# Mutating an antibody Fv against a Rhizobium DUF982 protein

A histidine on a loop of the target, a DUF982 domain-containing protein from Rhizobium, sat between the heavy chain (HC) and light chain (LC) of the starting antibody Fv. The structures and binding effects described here, however plausible, were computed and never measured.

Target sequence: MAVIRVDFGVTWSAPVHVRVGNGIRQEISGPDAALECLKHRWPEKRCELYAQARQLCLAAVCKHGSLERARQAFVNAAADAKMLA

Starting Fv: VH: QVQLVQSGAEVKKPGASVKVSCKASGYNIANEATNWMRQAPGQGLEWMGWILPRYDATTYADKFQGRVTFTLDTSISTAYMELSRLRSDDTAVYYCARPGSYSPGFEYWGQGTLVTVSS VL: DVVMTQSPLSLPVTLGQPASISCRSSQSLQDSDGNNFLHWYLQKPGQSPQLLIYLASNRASGVPDRFSGSGSGTDFTLKISRVEAEDVGVYYCMQTWAMPLTFGQGTKLEIK

Predicted complex (target, then binder):
Amino acid sequence: MAVIRVDFGVTWSAPVHVRVGNGIRQEISGPDAALECLKHRWPEKRCELYAQARQLCLAAVCKHGSLERARQAFVNAAADAKMLA
Amino acid sequence: QVQLVQSGAEVKKPGASVKVSCKASGYNIANEATNWMRQAPGQGLEWMGWILPRYDATTYADKFQGRVTFTLDTSISTAYMELSRLRSDDTAVYYCARPGSYSPGFEYWGQGTLVTVSS
Amino acid sequence: DVVMTQSPLSLPVTLGQPASISCRSSQSLQDSDGNNFLHWYLQKPGQSPQLLIYLASNRASGVPDRFSGSGSGTDFTLKISRVEAEDVGVYYCMQTWAMPLTFGQGTKLEIK
């Protein structure tokens, strides 16, 4: 099966690791956790990469879009926000 | 068994609004995106948008932005699509649909609701 | 918007003969895992659309094996190995790669 089963606990095969400021390194395991991070732990300055990450992660949790494309968009947004750890 | 049952056909005048219901059974409507499509007589399918209740997120196709509203009543497991400022070219069959558990395509469809807009 | 273009738009077929429907997208629908976010539907006369193929090549539950999908990137094909009377209707491809979700124009299959 080419598409991994998607429910509210969707997981990426490779998690994304982020850090907010000097905080503890956090593991983001899927697009639902990514949406929570984008909503609650993101810097106030939010650019197009943030908007793309949010949109693609929403599409993934809605079982329409690519799980891996959502992951890459989140990585790009996190890199831009200097949150990759 | 997943089932989507839509409200009955409607006849409206230009300028009016219509509200189509889509009652879901066999799953929790809050956990799945409900998509809306329409099909004008003899024409193809057109996606109108979705509502994702978990994140209170709604996406409308640009063509319908400003005229369409999606809502939910989770207590009766029902999604609604309201289209305002109706025109004759809004005459179409309106469908609700959701993806399958393993298929990103729309595995489950309502039976369709014909909305006729005529003077 | 991703534009989906089907050909042919009208497809008369003799019973028992094969049929082939093409769908082309204005941009690639393939992700880094090789999944293609292109799906096929059949709308029989007077009915709602029904899912035939998801992710370019996977048959939906209950779909006969005479239906197959292939292709990747921007070029996709739906094939029916032996057309039966119940296959009459309009076939649509649809992409879920990008919002807005978009359909092809439809291919009307009919028995000649």
């Amino acid at each position: 099966m080419a598409v991994i089963r998607v429910d509210f606990g969707v997981t990426w095969s490779a998690p994304v690791h982020v850090r907010v400021g000097n905080g503890i390194r956090q593991e983001i395991s899927g697009p639902d956790a990514a949406l929570e991070c984008l909503k609650h732990r993101w810097p106030e300055k939010r650019c197009e990469l943030y908007a793309q990450a949010r949109q693609l992660c929403l599409a993934a949790v809605c079982k329409h879009g690519s799980l891996e494309r959502a992951r890459q968009a989140f990585v790009n947004a996190a890199a831009d926000a200097k949150m990759l750890a | 068994q997943v089932q989507l049952v839509q409200s009955g056909a409607e006849v409206k005048k230009p300028g009016a609004s219509v509200k189509v219901s889509c009652k879901a059974s066999g799953y929790n409507i809050a956990n799945e995106a409900t998509n809306w499509m329409r099909q004008a007589p003899g024409q193809g399918l057109e996606w109108m948008g979705w509502i994702l209740p978990r994140y209170d997120a709604t996406t409308y196709a640009d063509k319908f932005q400003g005229r369409v509203t999606f809502t939910l009543d989770t207590s009766i497991s029902t999604a609604y699509m309201e289209l305002s400022r109706l025109r004759s070219d809004d005459t179409a069959v309106y469908y609700c649909a959701r993806p399958g558990s393993y298929s990103p395509g729309f595995e489950y469809w309502g039976q369709g609701t014909l909305v006729t807009v005529s003077s | 918007d991703v534009v989906m273009t089907q050909s042919p738009l009208s497809l008369p077929v003799t019973l028992g003969q094969p049929a082939s429907i093409s769908c082309r997208s204005s941009q690639s629908l393939q992700d880094s895992d090789g999944n293609n976010f292109l799906h096929w539907y059949l709308q029989k006369p007077g009915q709602s659309p029904q899912l035939l193929i998801y992710l370019a090549s996977n048959r939906a539950s209950g779909v006969p094996d005479r239906f197959s999908g292939s292709g990747s990137g921007t070029d996709f094909t739906l094939k029916i190995s032996r057309v039966e009377a119940e296959d009459v209707g309009v076939y649509y491809c649809m992409q879920t790669w990008a919002m807005p979700l978009t359909f092809g124009q439809g291919t009307k299959l009919e028995i000649k």

Numbering runs sequentially along each chain, without an antibody scheme. The histidine, target H64, was surrounded by residues including HC N35, HC W50, HC F106 and LC T96. Beside it, target K63 formed a salt bridge with HC E32. Each mutant was built on, and compared with, the incumbent: the best design so far.

## LC S32F + D33I + N35Y + W97I

Predicted affinity fell with LC S32F + D33I + N35Y + W97I. The original CDR-L1 residues had only grazed target E68 or V3, while LC W97 lay against target R69 and hydrogen-bonded to it through the backbone. The mutant could not be placed reliably, and no single mutation could be blamed.

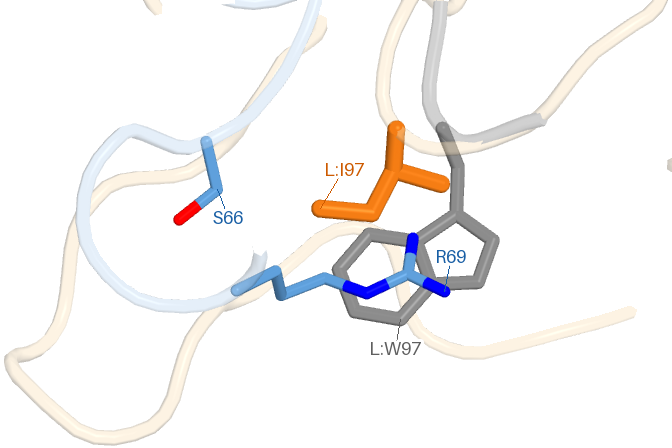
LC W97I is shown with the old side chain in gray, the new one in orange, and target S66 and R69 in blue. In every panel, a dashed line is a polar contact in that particular model; some don't hold up in repeat predictions, and the text doesn't count them.

## HC Y55V

HC Y55V left predicted affinity about the same, and the incumbent stayed. In CDR-H2, valine kept the tyrosine's contact with target L35 but lost target V61. Neighboring HC R54 gained a salt bridge to target D32 and a hydrogen bond to the target V61 backbone, which may have compensated.

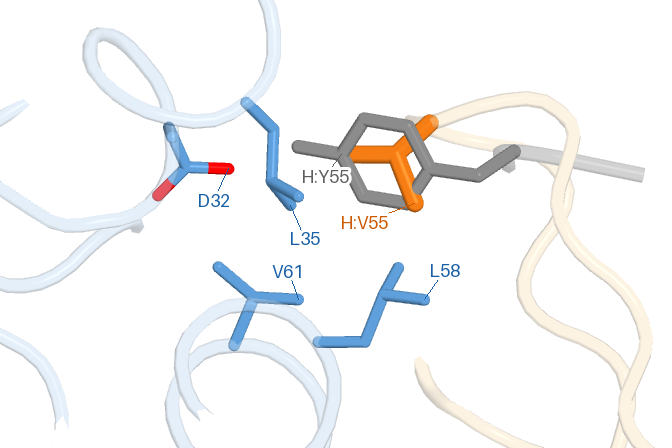
HC Y55V is shown with target D32, L35, L58 and V61.

## LC A98Y

LC A98Y was predicted to destabilize the complex severely. The CDR-L3 alanine had only brushed target R69, and the mutant gave no trustworthy bound structure. There may have been no room for an aromatic ring, although the contacts could not confirm this.

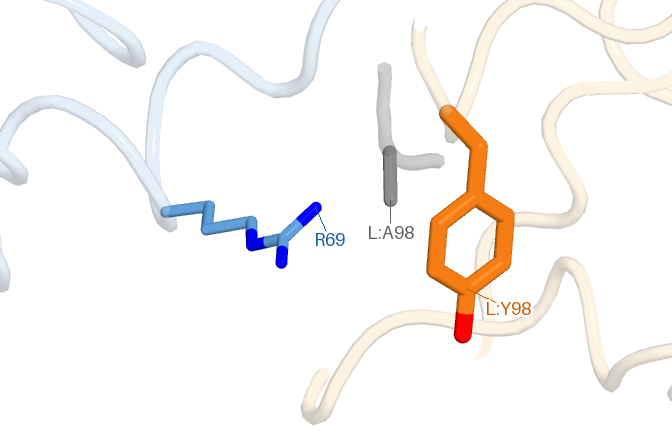
LC A98Y appears beside target R69.

## LC S32G

With LC S32G, predicted affinity rose, and this mutant became the incumbent. The CDR-L1 serine had scarcely reached target E68, whereas the glycine backbone hydrogen-bonded to it. Glycine permits backbone angles that other residues disfavor, which may have allowed the bond. The gain apparently outweighed bringing LC D31 near the like charge of target E68.

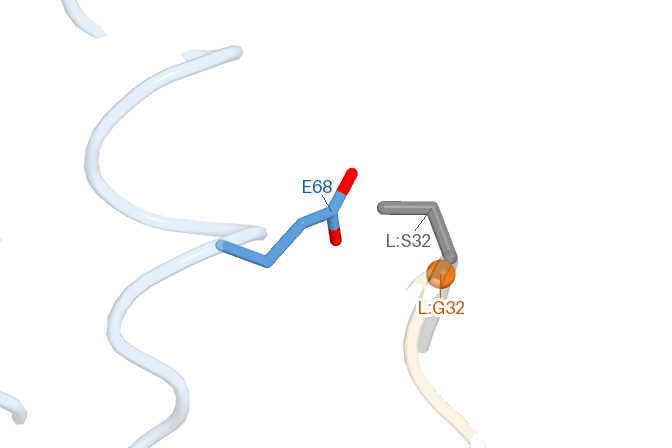
LC S32G appears beside target E68.

## HC N35L

Predicted affinity held steady with HC N35L, which was not kept. In CDR-H1, the asparagine's hydrogen bond to target H64 gave way to a glancing contact, while HC Y55 gained a hydrogen bond to target D32. Target K63 lost both its salt bridge to HC E32 and its unfavorable closeness to HC R98, so gains and losses may have canceled.

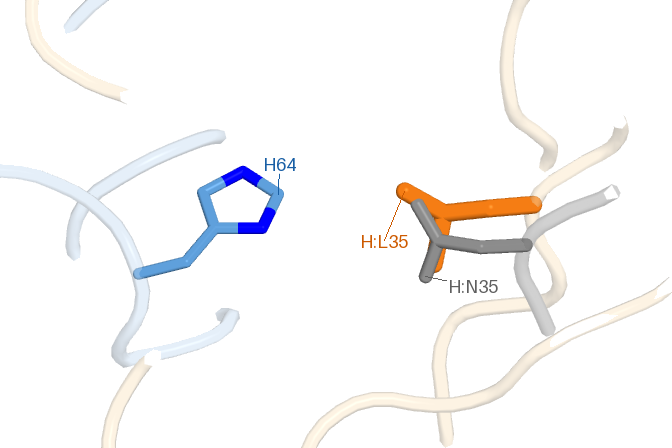
HC N35L is drawn with target H64.

## HC P99N + HC Y102W + LC F37K + LC W97T

The combination HC P99N + HC Y102W + LC F37K + LC W97T decreased predicted affinity. HC N99 replaced proline's packing with hydrogen bonds to target H64 and the target C62 backbone. LC K37 bonded to the backbone of target K63 and G65 but lost phenylalanine's packing against target G65 and S66. LC T97 gave up tryptophan's hold on target R69, and neither residue at HC 102 made a lasting contact.

The Fv also shifted, losing the HC E32 salt bridge and some packing around target C62. Extra hydrogen bonds need not repay lost packing, since polar groups must shed water to form them, though individual effects could not be separated here.

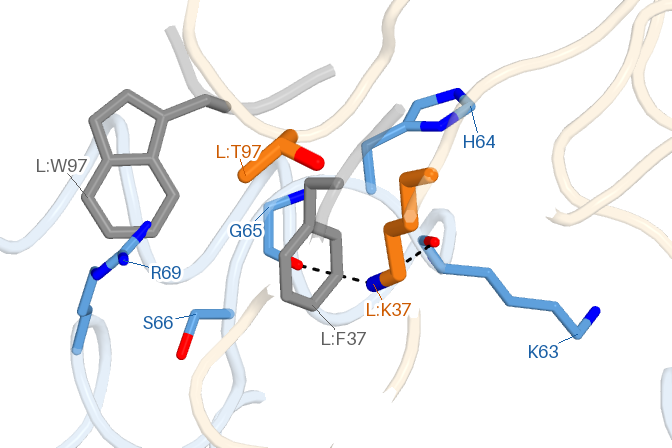
LC F37K + W97T is shown with target K63, H64, G65, S66 and R69.

## HC F106T

HC F106T made little difference to predicted affinity and was set aside. The CDR-H3 phenylalanine had pressed against target H64, which threonine hardly reached, and HC P99 lost its contact with the histidine too. This part of the histidine's enclosure therefore seemed dispensable.

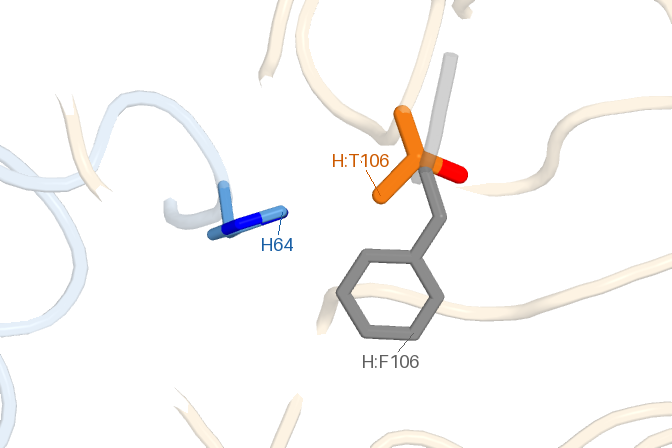
HC F106T appears beside target H64.

## HC P104R

HC P104R was predicted to stabilize the complex and joined LC S32G in the incumbent. By this stage the CDR-H3 proline only skimmed target K63, and arginine found no consistent partner. Instead, the Fv repositioned: HC Y102 settled against target A60 and K63, and the HC G100 backbone bonded to that lysine, while HC P99 and LC T96 let go of target H64. The benefit was probably indirect, perhaps because removing proline's constraint let the loop rearrange.

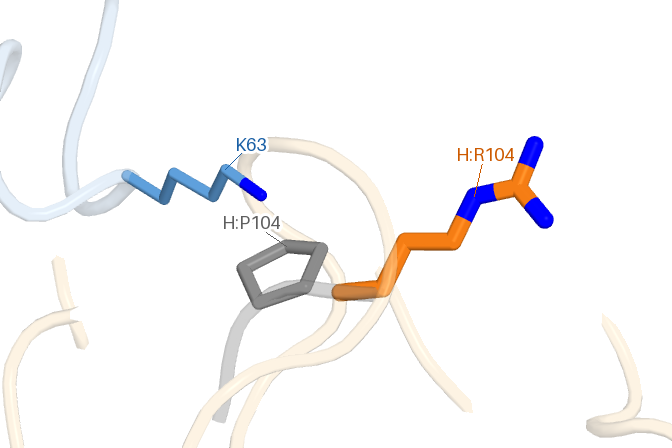
HC P104R is drawn with target K63.

## HC P53L

No clear change in predicted affinity followed HC P53L, so the incumbent remained. Neither proline nor leucine at this CDR-H2 position maintained contact with the target.

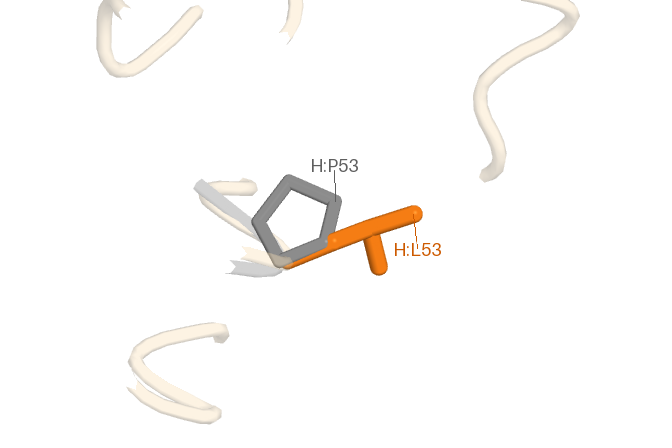
HC P53L is shown with no target residue near enough to draw.

## HC N31T

HC N31T was predicted to be roughly neutral and was not adopted. The CDR-H1 asparagine had only a marginal contact with target V6, so its loss presumably cost little.

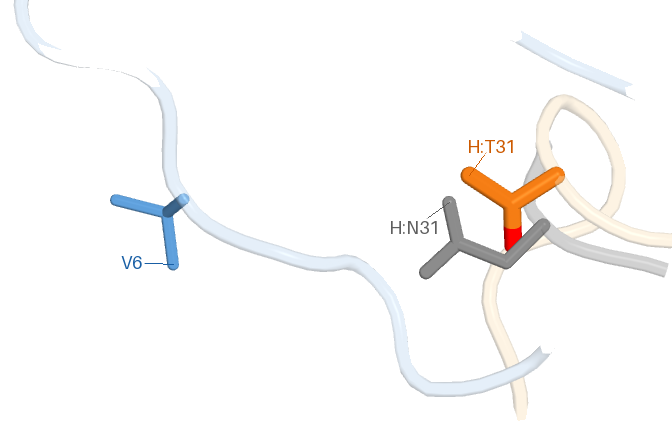
HC N31T appears with target V6.

## HC P53L + HC S103T + LC M99L + LC P100T

Predicted affinity increased with HC P53L + HC S103T + LC M99L + LC P100T, and all four entered the incumbent. In CDR-L3, LC L99 kept methionine's contact with target Q55 and added target L56, a suitable partner for a hydrophobic side chain. In CDR-H3, HC T103 retained a backbone-to-backbone hydrogen bond with target K63 but lost serine's bond to the target G65 backbone. HC 53 and LC 100 had no persistent contacts before or after.

The binding geometry changed, bringing HC W50, Y55 and A57 onto target L58 at the expense of contact with target A59 and some CDR-H3 hydrogen bonds. Better hydrophobic packing plausibly explained the gain. The credit belonged to the group, since only HC P53L had been tried alone, to no clear effect.

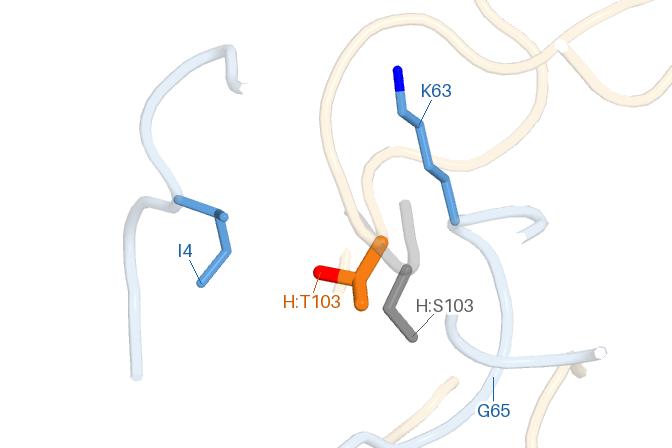
HC S103T is shown with target I4, K63 and G65.

## LC F37Q

Predicted affinity fell sharply with LC F37Q. Like phenylalanine, the CDR-L1 glutamine touched target S66, and it even added target G65. However, the Fv moved, separating HC W50 from target L58 and costing HC Y102 its packing with target K63 and its bond to the target G65 backbone. The aromatic ring may have braced the wider interface, an idea consistent with the shift in the earlier mutant containing LC F37K.

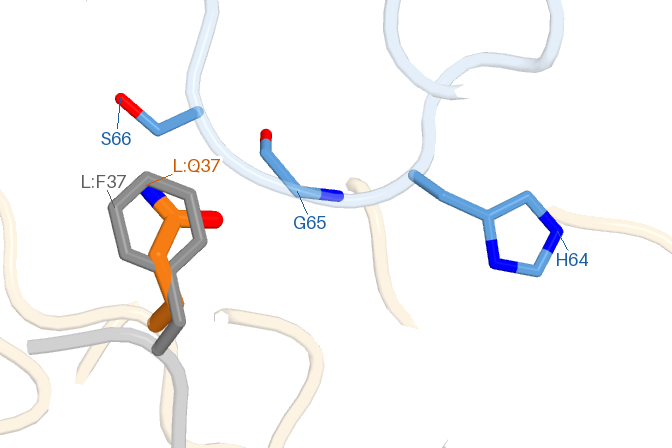
LC F37Q is drawn with target H64, G65 and S66.

## LC W97R

LC W97R left predicted affinity essentially unchanged and was not carried forward. Arginine preserved both the packing and the backbone hydrogen bond with target R69, despite their like charges. A long side chain may have sufficed here. The shorter isoleucine and threonine had appeared only alongside other mutations, so they could not settle the question.

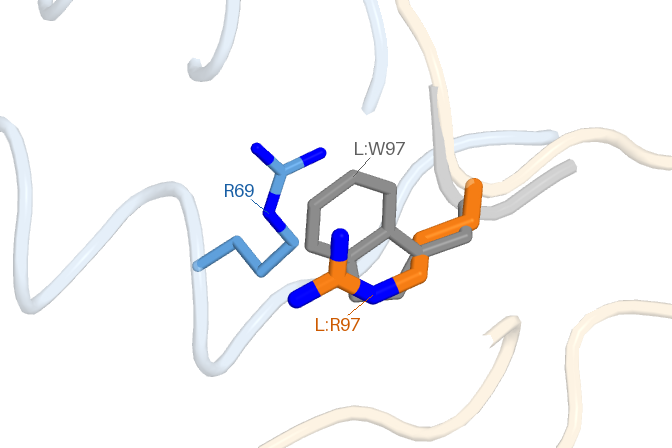
LC W97R appears beside target R69.

## LC T96L

LC T96L was predicted to destabilize the complex. In the incumbent, this CDR-L3 threonine again lay against target H64 and hydrogen-bonded to its backbone. Leucine kept the packing but had no hydroxyl for the bond, a likely cause of the decline. LC D31 also lost its packing with target E68.

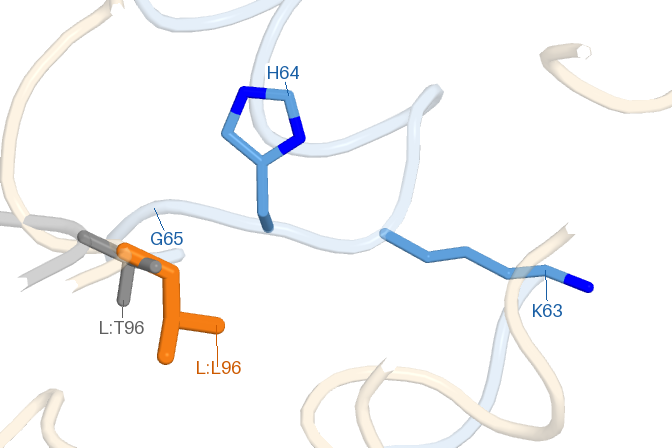
LC T96L is shown with target K63, H64 and G65.

## HC R54A + LC D31G + LC G32S + LC L99V

Predicted affinity decreased with HC R54A + LC D31G + LC G32S + LC L99V. Removing the LC D31 side chain erased its hydrogen bond to target S66 and its packing, and restoring LC S32 lost the backbone bond to target E68. LC V99 kept leucine's partners, while HC A54 faintly touched target I4 where arginine had held nothing. The Fv shifted, and LC T96 traded its bond to target H64 for one to target G65. The CDR-L1 losses offered a plausible, though unisolated, explanation.

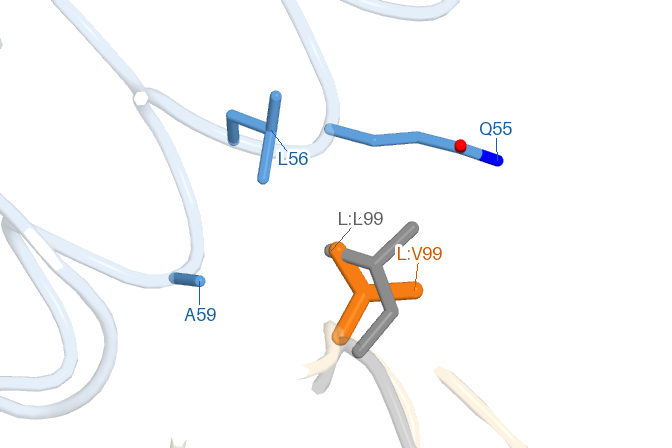
LC L99V is drawn with target Q55, L56 and A59.

## HC W50Y

With HC W50Y, predicted affinity stayed about level, and the incumbent was retained. The smaller CDR-H2 ring lost target L58 but still covered target C62 and H64, which was apparently enough.

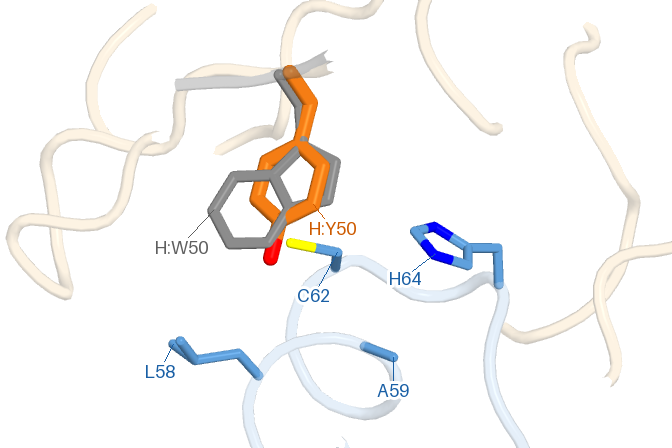
HC W50Y is shown with target L58, A59, C62 and H64.

## The final design

The best design carried HC P53L + S103T + P104R and LC S32G + M99L + P100T. Its predicted affinity was far above that of the starting Fv, and its interface was modelled with confidence.

Final Fv: VH: QVQLVQSGAEVKKPGASVKVSCKASGYNIANEATNWMRQAPGQGLEWMGWILLRYDATTYADKFQGRVTFTLDTSISTAYMELSRLRSDDTAVYYCARPGSYTRGFEYWGQGTLVTVSS VL: DVVMTQSPLSLPVTLGQPASISCRSSQSLQDGDGNNFLHWYLQKPGQSPQLLIYLASNRASGVPDRFSGSGSGTDFTLKISRVEAEDVGVYYCMQTWALTLTFGQGTKLEIK

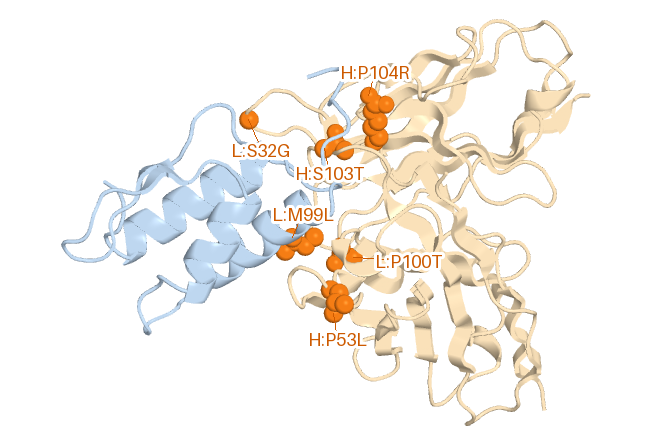
The whole final complex is shown with the target in pale blue, the Fv in pale orange, and side chains that differ from the start as orange spheres.

## What this target wants from a binder

The predictions favored hydrogen bonds along target K63 to R69, many involving backbone atoms. That meant glycine at LC 32 for target E68 and a small hydroxyl-bearing threonine at LC 96 for target H64, supported by aromatic LC F37 beside target S66. Less directly, they supported keeping aspartate at LC 31 and a long side chain at LC 97.

On the heavy chain, they favored arginine over proline at HC 104, with HC Y102 and T103 engaging the target loop. The best model also covered target L58, V61 and C62 with aromatic and aliphatic CDR-H2 residues, and target L56 with leucine at LC 99. Either tryptophan or tyrosine served at HC 50.

The predictions argued most strongly against a bulky ring at LC 98 or a polar replacement for LC F37, and also against losing the LC T96 hydroxyl. Changes beside target H64 at HC 35 and HC 106 were tolerated, so touching that histidine did not by itself make a residue important to predicted affinity.